The target is an anti-anti-sigma factor from Actinomycetes.

Target sequence: METGPGTVRLHVTGDLDYETTEELVGAVRPRLTGRPAPDDLHLDFAALSTCDSTGLSGLLLIHRLAGARGTRLHLDNRPRFLERFLEITGTLEHLTAPPGEEPPGQAEDPERQPGAV

Starting nanobody, numbered sequentially along the chain: EVQLVESGGGLVQPGGSLRLSCAASGFTISNNSMAWFRQAPGKEREGVSGIDPRNGNAYYADSVKGRFTISSDNAKNTVYLQMNSLRPEDTAVYYCARVRFIFEDMSGGIPPAYWGKGTLVTVSS

The two are predicted to dock like this:
């Protein structure tokens, strides 16, 4: 059938918060779950103004959706405030790591998840 | 108060040209991502073109690349869509929008809360 589109690029402007996060996820989810799946998804944040914990949860969901299809997620042009937010919350490495590899050995002990997923 | 008013639509023969205008009020277009969408009868709205005010880059759906050009005039607070080499499949109501997200291929795309009434473009012999 059709092959993937290869690269998807989305430019994000303004706020990423409780009012807008579902809108972002809703725009992106069909591209990540449909057929064919892209090889790369770039979220360009050059015009991003704010991001709160709801926004971060949305990025983590997008990362999970991309990983399930082998799509590489790229968080391009991160403003300084976003870079710092991701560093402080300890999510930068996770969100920028290549998809499809096992997690680092110290994360959730490999024998079991705590009853979720 | 945010308002977007589209104009410039009309009847044109295949191969013809039209220029659409979108006059904005209540905000400054130079600080906002702007886009054109269209909706043909019985179809969902689809993205046509967008412009990023930060780098001035323009983005186009594959179906209109090379034929349509988006531009802006900050002094008039107006966005334009120059449509050349028009085809019957370009027949639609064209809407201007302020947007938070622009896919570079204009696929998907999520409209903002504000739409004008649109301007009808009919391409027919």
């Amino acid at each position: 059938m059709e092959t993937g589109p290869g690269t998807v690029r989305l430019h994000v402007t303004g706020d990423l918060d409780y009012e807008t996060t579902e809108e972002l996820v809703g725009a992106v989810r069909p591209r990540l779950t449909g057929r064919p799946a892209p090889d790369d998804l770039h979220l360009d944040f050059a015009a991003l103004s704010t991001c709160d914990s709801t926004g971060l949860s949305g990025l983590l969901l997008i990362h999970r959706l991309a990983g399930a299809r082998g799509t590489r997620l790229h968080l391009d042009n991160r403003p300084r405030f976003l870079e710092r937010f991701l560093e402080i919350t300890g999510t930068l490495e996770h969100l920028t790591a290549p998809p499809g590899e096992e997690p680092p050995g110290q994360a959730e002990d490999p024998e079991r998840q705590p009853g979720a997923v | 108060e945010v308002q977007l008013v589209e104009s410039g639509g009309g009847l044109v023969q295949p191969g013809g040209s039209l220029r659409l205008s979108c006059a904005a009020s209540g905000f400054t277009i130079s600080n906002n991502s702007m886009a054109w969408f269209r909706q043909a009868p019985g179809k969902e709205r689809e993205g046509v073109s967008g412009i990023d005010p930060r780098n001035g880059n323009a983005y186009y759906a594959d179906s209109v690349k090379g034929r349509f050009t988006i531009s802006s005039d900050n002094a008039k607070n107006t966005v334009y869509l120059q449509m050349n080499s028009l085809r019957p499949e370009d027949t639609a109501v064209y809407y201007c929008a302020r947007v938070r997200f622009i896919f570079e291929d204009m696929s998907g795309g999520i409209p903002p809360a504000y739409w004008g009434k649109g301007t009808l473009v009919t391409v027919s012999s």

All structures and binding outcomes described here are computational predictions, and none was measured experimentally.

The first variant has phenylalanine in place of Ile102, a residue in the binder's CDR3 loop whose backbone hydrogen-bonds to the backbone of target His11. It is expected to bind about as well as the starting design, which is retained. Phe102 keeps the backbone bond and rests against His11, while binder Tyr59 loses its hydrogen bond to that histidine. The gain and loss may offset each other.

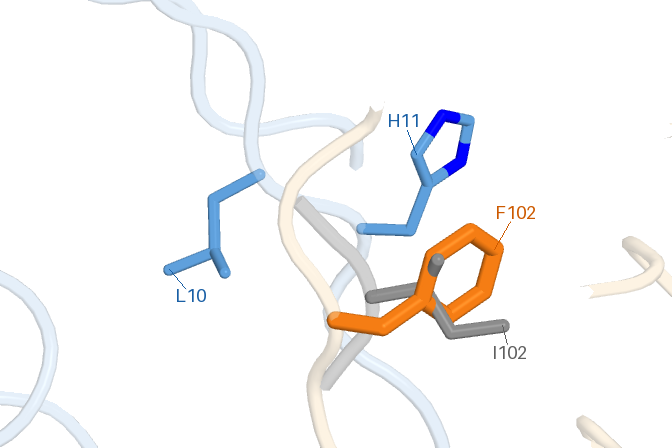
Phenylalanine in place of Ile102, near target Leu10 and His11, with the old side chain in gray, the new one in orange and target residues in blue. In every panel, a dashed line is a polar contact in that particular model; the text goes by what most predictions agree on, which may be fewer bonds.

Glycine in place of Ile102 removes the side chain from this backbone partner of target His11. The variant is expected to be a weaker binder and is set aside. The backbone bond persists and binder Arg100 and Phe101 gain contacts, but binder Ser33 loses its hydrogen bond to target Thr13. Glycine's flexibility probably makes the loop harder to hold in its binding shape.

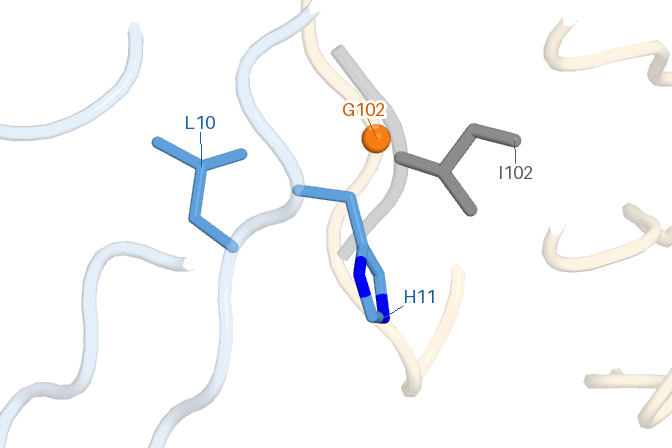
Glycine in place of Ile102, beside target Leu10 and His11.

Next comes aspartate in place of CDR3 residue Phe103, whose ring lies against target Val8, Leu10, Ala27 and Arg31, between a strand and a helix. A much weaker binder is expected, and Phe103 stays. The complex cannot be modelled reliably. Despite the nearby arginine, this patch is largely nonpolar, and stripping water from a carboxylate there is likely to be costly.

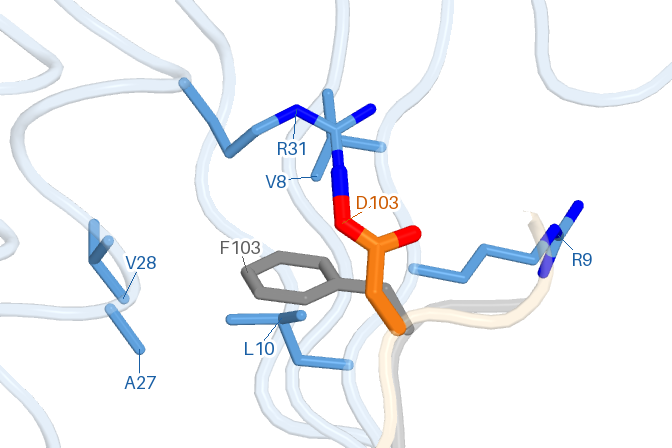
Aspartate in place of Phe103, with target Val8, Leu10, Ala27 and Arg31.

Asparagine in place of Asp105 alters the CDR3 residue that forms a salt bridge with target Arg31. This variant is expected to be a far weaker binder and is dropped. Asn105 only grazes target Thr3, and binder Tyr59 loses its hydrogen bond to target His11. New contacts, including a salt bridge from binder Glu104 to target Arg9, do not compensate. Since asparagine is close to aspartate in size, the missing charge is the likely cause.

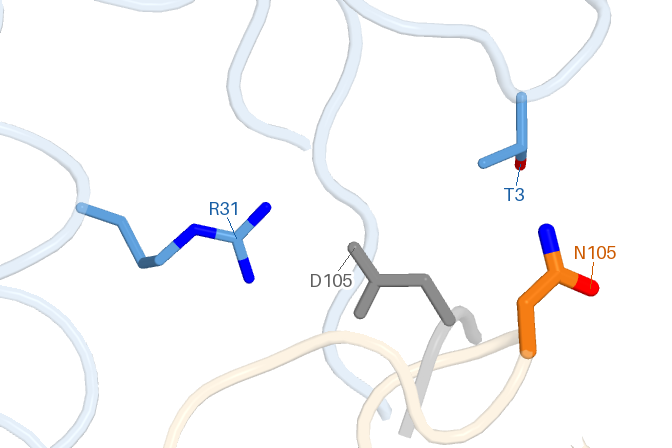
Asparagine in place of Asp105, with target Thr3 and Arg31.

Three CDR3 substitutions are then combined: leucine in place of Ile102, methionine in place of Phe103 and phenylalanine in place of Ile110. The old residues supply, respectively, the backbone bond to target His11, the contact with the patch around Leu10 and a contact with Ala27. Predicted binding is essentially unchanged, and the starting design stands. Leu102 keeps the backbone bond, Met103 reaches only Val8 and Leu10, and Phe110 has no lasting contact. Binder Gly109 gains a backbone bond to Ala27, while Ser33 loses its bond to Thr13. An aromatic ring at 103 appears dispensable, at least in this combination.

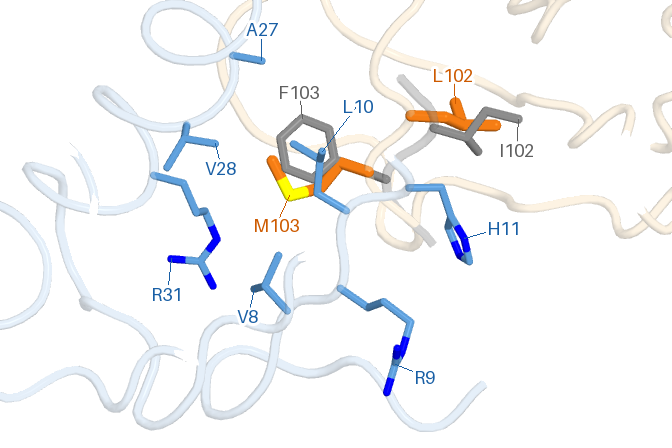
Methionine in place of Phe103 and leucine in place of Ile102, with target Val8, Leu10, His11, Ala27 and Arg31.

Another variant has glutamine in place of Asp52 and aspartate in place of Tyr59, both in CDR2, with isoleucine in place of Glu104 in CDR3. Asp52 brushes target His11, whereas Tyr59 and Glu104 both lie against it and hydrogen-bond to it. Glu104 also contacts target Arg9 and pairs with its backbone. The combination is expected to be a much weaker binder and is not kept. No dependable binding arrangement emerges. Disrupting the polar contacts around His11 may be responsible, but the three effects cannot be separated.

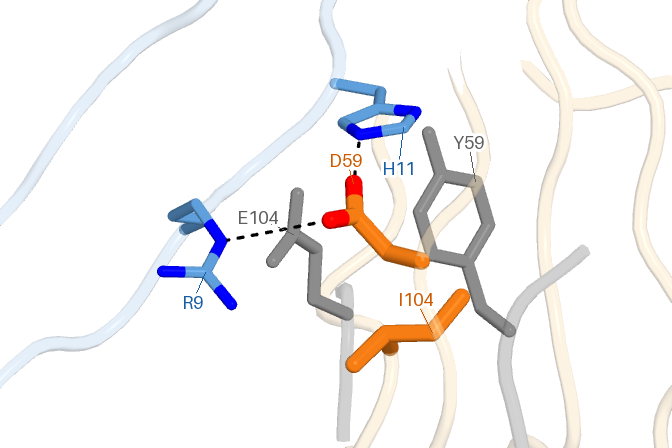
Isoleucine in place of Glu104 and aspartate in place of Tyr59, with target Arg9 and His11.

Threonine in place of Ile102 puts a smaller, polar side chain on the residue that pairs with the backbone of target His11. The variant is expected to be an equivalent binder and is not adopted. The backbone bond survives, although binder Glu104 loses its contacts with His11. Threonine branches close to the backbone as isoleucine does, and this position seems to depend more on backbone shape than on hydrophobicity.

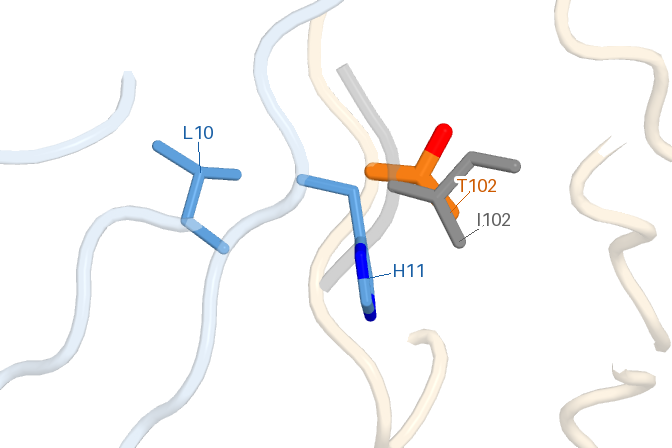
Threonine in place of Ile102, beside target Leu10 and His11.

Lysine in place of Phe103 brings a positive charge to the site that touches target Val8, Leu10, Ala27 and Arg31. It is expected to make a far weaker binder and is discarded. The nanobody has no well-defined position on the target. Repulsion from Arg31 may contribute, but the similar result with aspartate suggests that the patch disfavors either charge.

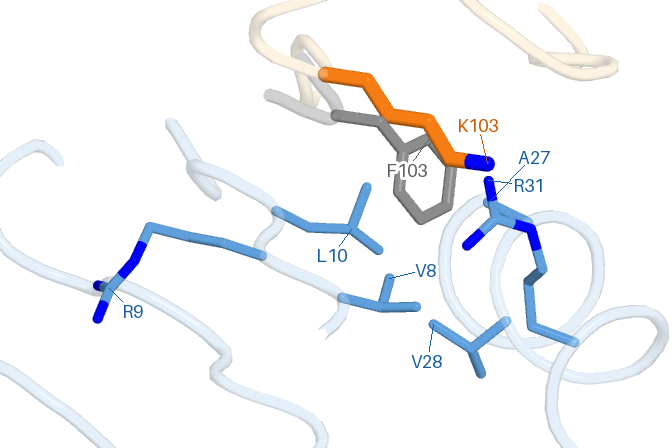
Lysine in place of Phe103, with target Val8, Leu10, Ala27 and Arg31.

Glutamine in place of Asp52 is now tested alone, at the CDR2 position that makes only marginal contact with target His11. This variant is expected to be a stronger binder and becomes the best design so far. Gln52 hydrogen-bonds to target Thr13, and binder Glu104 trades its packing against His11 for a salt bridge with Arg9. The longer, neutral side chain probably reaches a partner that aspartate cannot. The earlier triple variant's decline therefore more likely involves the substitutions at 59 or 104.

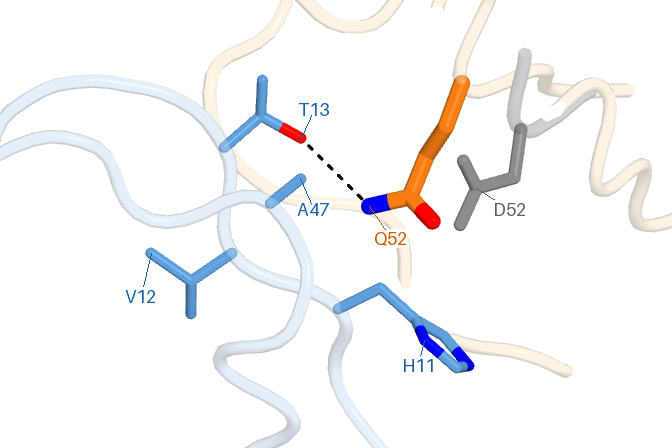
Glutamine in place of Asp52, with target His11, Val12, Thr13 and Ala47.

On this background, glutamine in place of Arg100 changes a CDR3 residue that pairs with the backbone of target Thr13 and leans against Thr20. The variant is expected to be neither a stronger nor a weaker binder, so arginine stays. Gln100 preserves both interactions, suggesting that neither requires a positive charge.

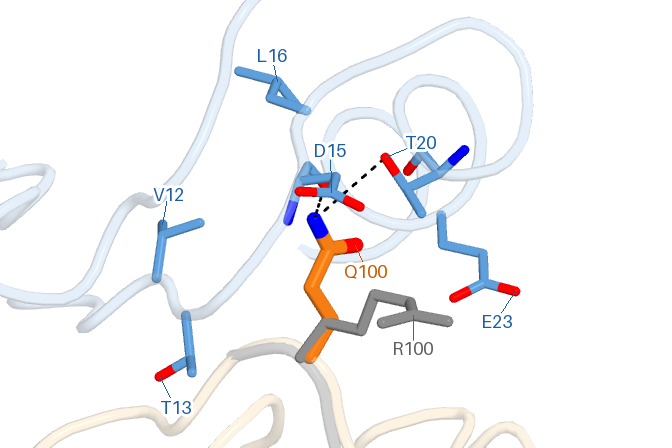
Glutamine in place of Arg100, with target Thr13, Thr20 and Glu23.

The next variant has isoleucine in place of Phe101, glutamine in place of Phe103 and valine in place of Ile110, all in CDR3. Phe101 sits against target Leu10, Glu23 and Leu24, Phe103 covers Val8, Leu10, Ala27 and Arg31, and Ile110 here touches Glu23, Gly26 and Ala27. A stronger binder is expected, and all three substitutions enter the best design so far. Ile101 keeps its predecessor's partners, Gln103 touches Leu10 and hydrogen-bonds to Arg31, and Val110 contacts only Glu23. Glutamine may suit a site that is partly nonpolar and partly charged, but no single substitution can be credited.

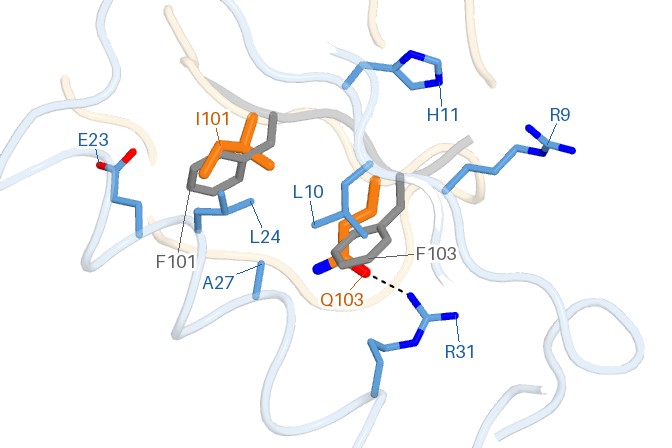
Isoleucine in place of Phe101 and glutamine in place of Phe103, with target Leu10, Glu23, Leu24, Ala27 and Arg31.

Tyrosine in place of Ile101 enlarges the side chain nestled against target Leu10, Glu23 and Leu24. The result is expected to be a much weaker binder, and isoleucine is retained. Tyr101 contacts Glu23 and Ala27 but neither leucine, and binder Asp105 loses its salt bridge to Arg31. Because phenylalanine occupied this site in earlier designs, the hydroxyl group is a likelier obstacle than the ring, although the surrounding loop has also changed.

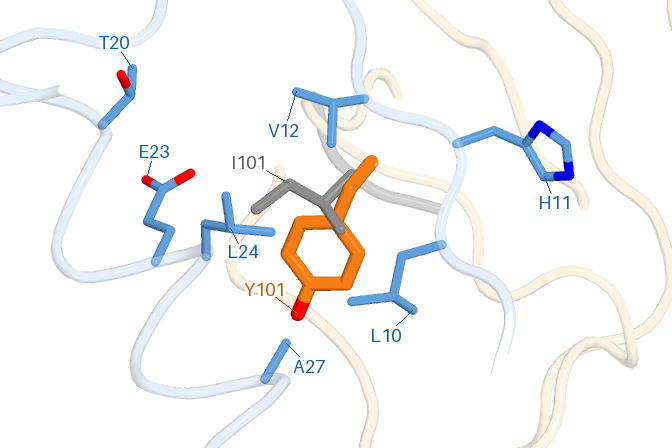
Tyrosine in place of Ile101, with target Leu10, Glu23, Leu24 and Ala27.

Proline in place of Ile102 again changes the residue whose backbone bonds to target His11. This variant is expected to be a far weaker binder and is not carried forward. Its placement on the target is uncertain. Proline lacks an amide hydrogen and restricts the backbone, so it probably breaks the strand pairing that every other residue tested here preserves.

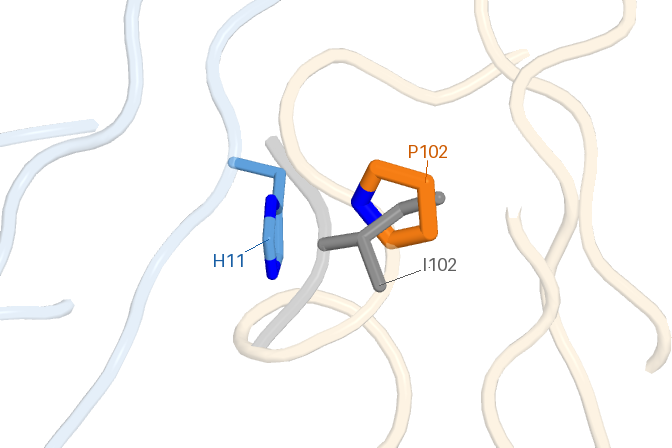
Proline in place of Ile102, overlaid on the earlier design's pose beside target His11.

Histidine in place of Ile101, phenylalanine in place of Ile102 and glutamate in place of Asp105 are introduced together. The old residues provide the contact with target Leu10, Glu23 and Leu24, the backbone bond to His11 and the salt bridge to Arg31. The expectation is a much weaker binder, leaving the best design so far unchanged. No reliable complex is obtained. Phe102 was tolerated alone in the starting design, so the polar ring at 101 and the longer acid at 105 are the likelier causes.

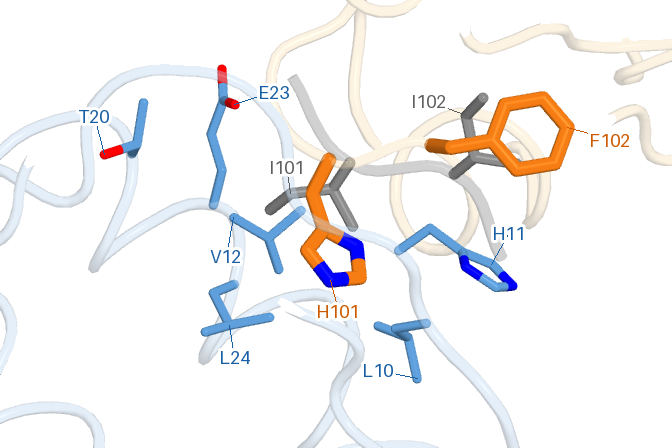
Histidine in place of Ile101 and phenylalanine in place of Ile102, overlaid on the earlier design's pose with target Leu10, His11, Glu23 and Leu24.

In CDR1, asparagine in place of Ser33 enlarges a residue that hydrogen-bonds to target Thr13. It is expected to give a far weaker binder, so serine remains. Asn33 presses against Thr13 and bonds to the backbone of His11 instead, while binder Gln52 loses its own bond to Thr13. The larger side chain may crowd a space that serine and glutamine can share.

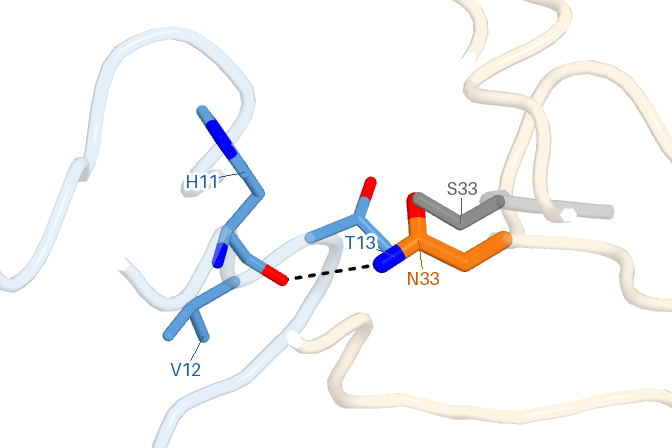
Asparagine in place of Ser33, with target His11, Val12 and Thr13.

Serine in place of Tyr59 removes the CDR2 ring that lies against target His11 and hydrogen-bonds to it. The variant is expected to be a stronger binder and takes over as the best design so far. Ser59 has only faint contact with His11, so its contacts do not explain the gain. A small, neutral residue may leave neighboring side chains more room around the histidine.

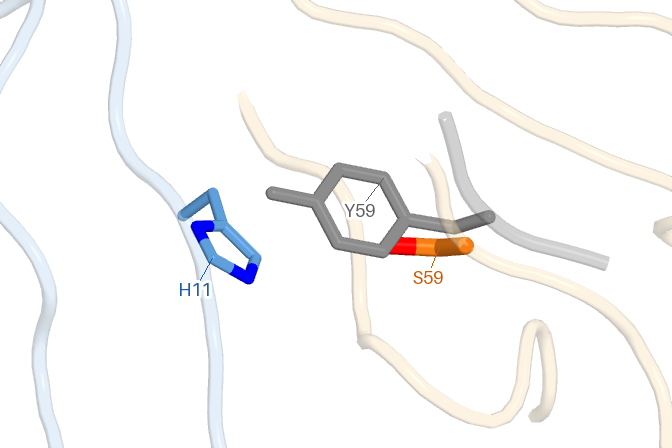
Serine in place of Tyr59, beside target His11.

Tyrosine in place of Pro112 changes a CDR3 residue that rests against Glu23 on the target helix. A far weaker binder is expected, and proline is kept. The modelling gives no trustworthy arrangement of the two proteins. Tyrosine may be too bulky here, or the loop may depend on proline's rigidity.

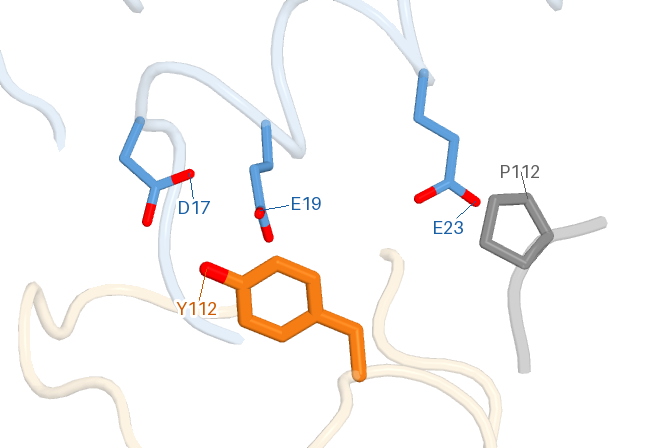
Tyrosine in place of Pro112, overlaid on the earlier design's pose with target Asp17, Glu19 and Glu23.

Glutamate in place of Asp105, now on its own, lengthens the salt-bridge partner of target Arg31 while keeping its charge. This variant is expected to be a much weaker binder and is not adopted. The bound position cannot be assigned with confidence. Together with the asparagine result, this suggests that the site needs both the charge and the short reach of aspartate. The substitution could also account for the decline of the triple variant that contained it.

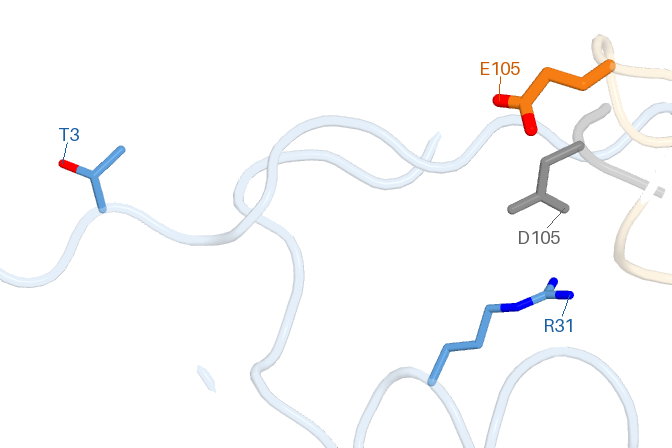
Glutamate in place of Asp105, with target Thr3 and Arg31.

The best design overall carries Gln52, Ser59, Ile101, Gln103 and Val110. It is expected to be a much stronger binder than the starting nanobody, and its interface is predicted with confidence.

Final sequence: EVQLVESGGGLVQPGGSLRLSCAASGFTISNNSMAWFRQAPGKEREGVSGIQPRNGNASYADSVKGRFTISSDNAKNTVYLQMNSLRPEDTAVYYCARVRIIQEDMSGGVPPAYWGKGTLVTVSS

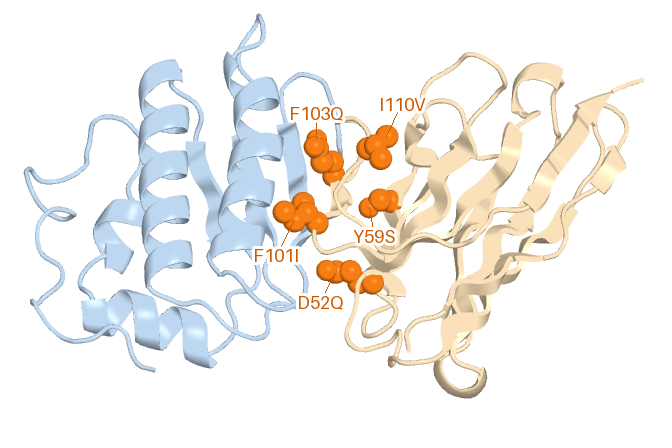
The final complex, with the target in pale blue, the binder in pale orange and side chains that differ from the start as orange spheres.

The predictions favor a binder whose CDR3 runs along the target strand, with the backbones of binder residues 100, 102 and 104 pairing with target Thr13, His11 and Arg9. Position 102 accepts isoleucine, phenylalanine or threonine, but glycine and especially proline are disfavored. Glu104 adds a salt bridge to Arg9. Arg100 forms salt bridges with target Glu19 and Glu23 in the final model, although glutamine served equally well in an earlier background.

Between the strand and the helix, the predictions favor a nonpolar residue such as isoleucine at binder position 101, against target Leu10 and Leu24, rather than tyrosine. Position 103 is best left uncharged, with glutamine able to touch Leu10 and hydrogen-bond to Arg31. That arginine also bonds to binder Ser107 and calls for aspartate at 105, where neither asparagine nor glutamate substitutes. Against target Glu23, proline at 112 is preferred to a bulky tyrosine.

Outside CDR3, the favored residues are neutral and polar: Ser33 and Gln52 hydrogen-bond to target Thr13, Asn57 bonds to His11, and a small serine suits position 59. The main things to avoid are interrupting the backbone pairing, placing charge at 103, altering Asp105 and crowding Thr13 with a larger residue at 33.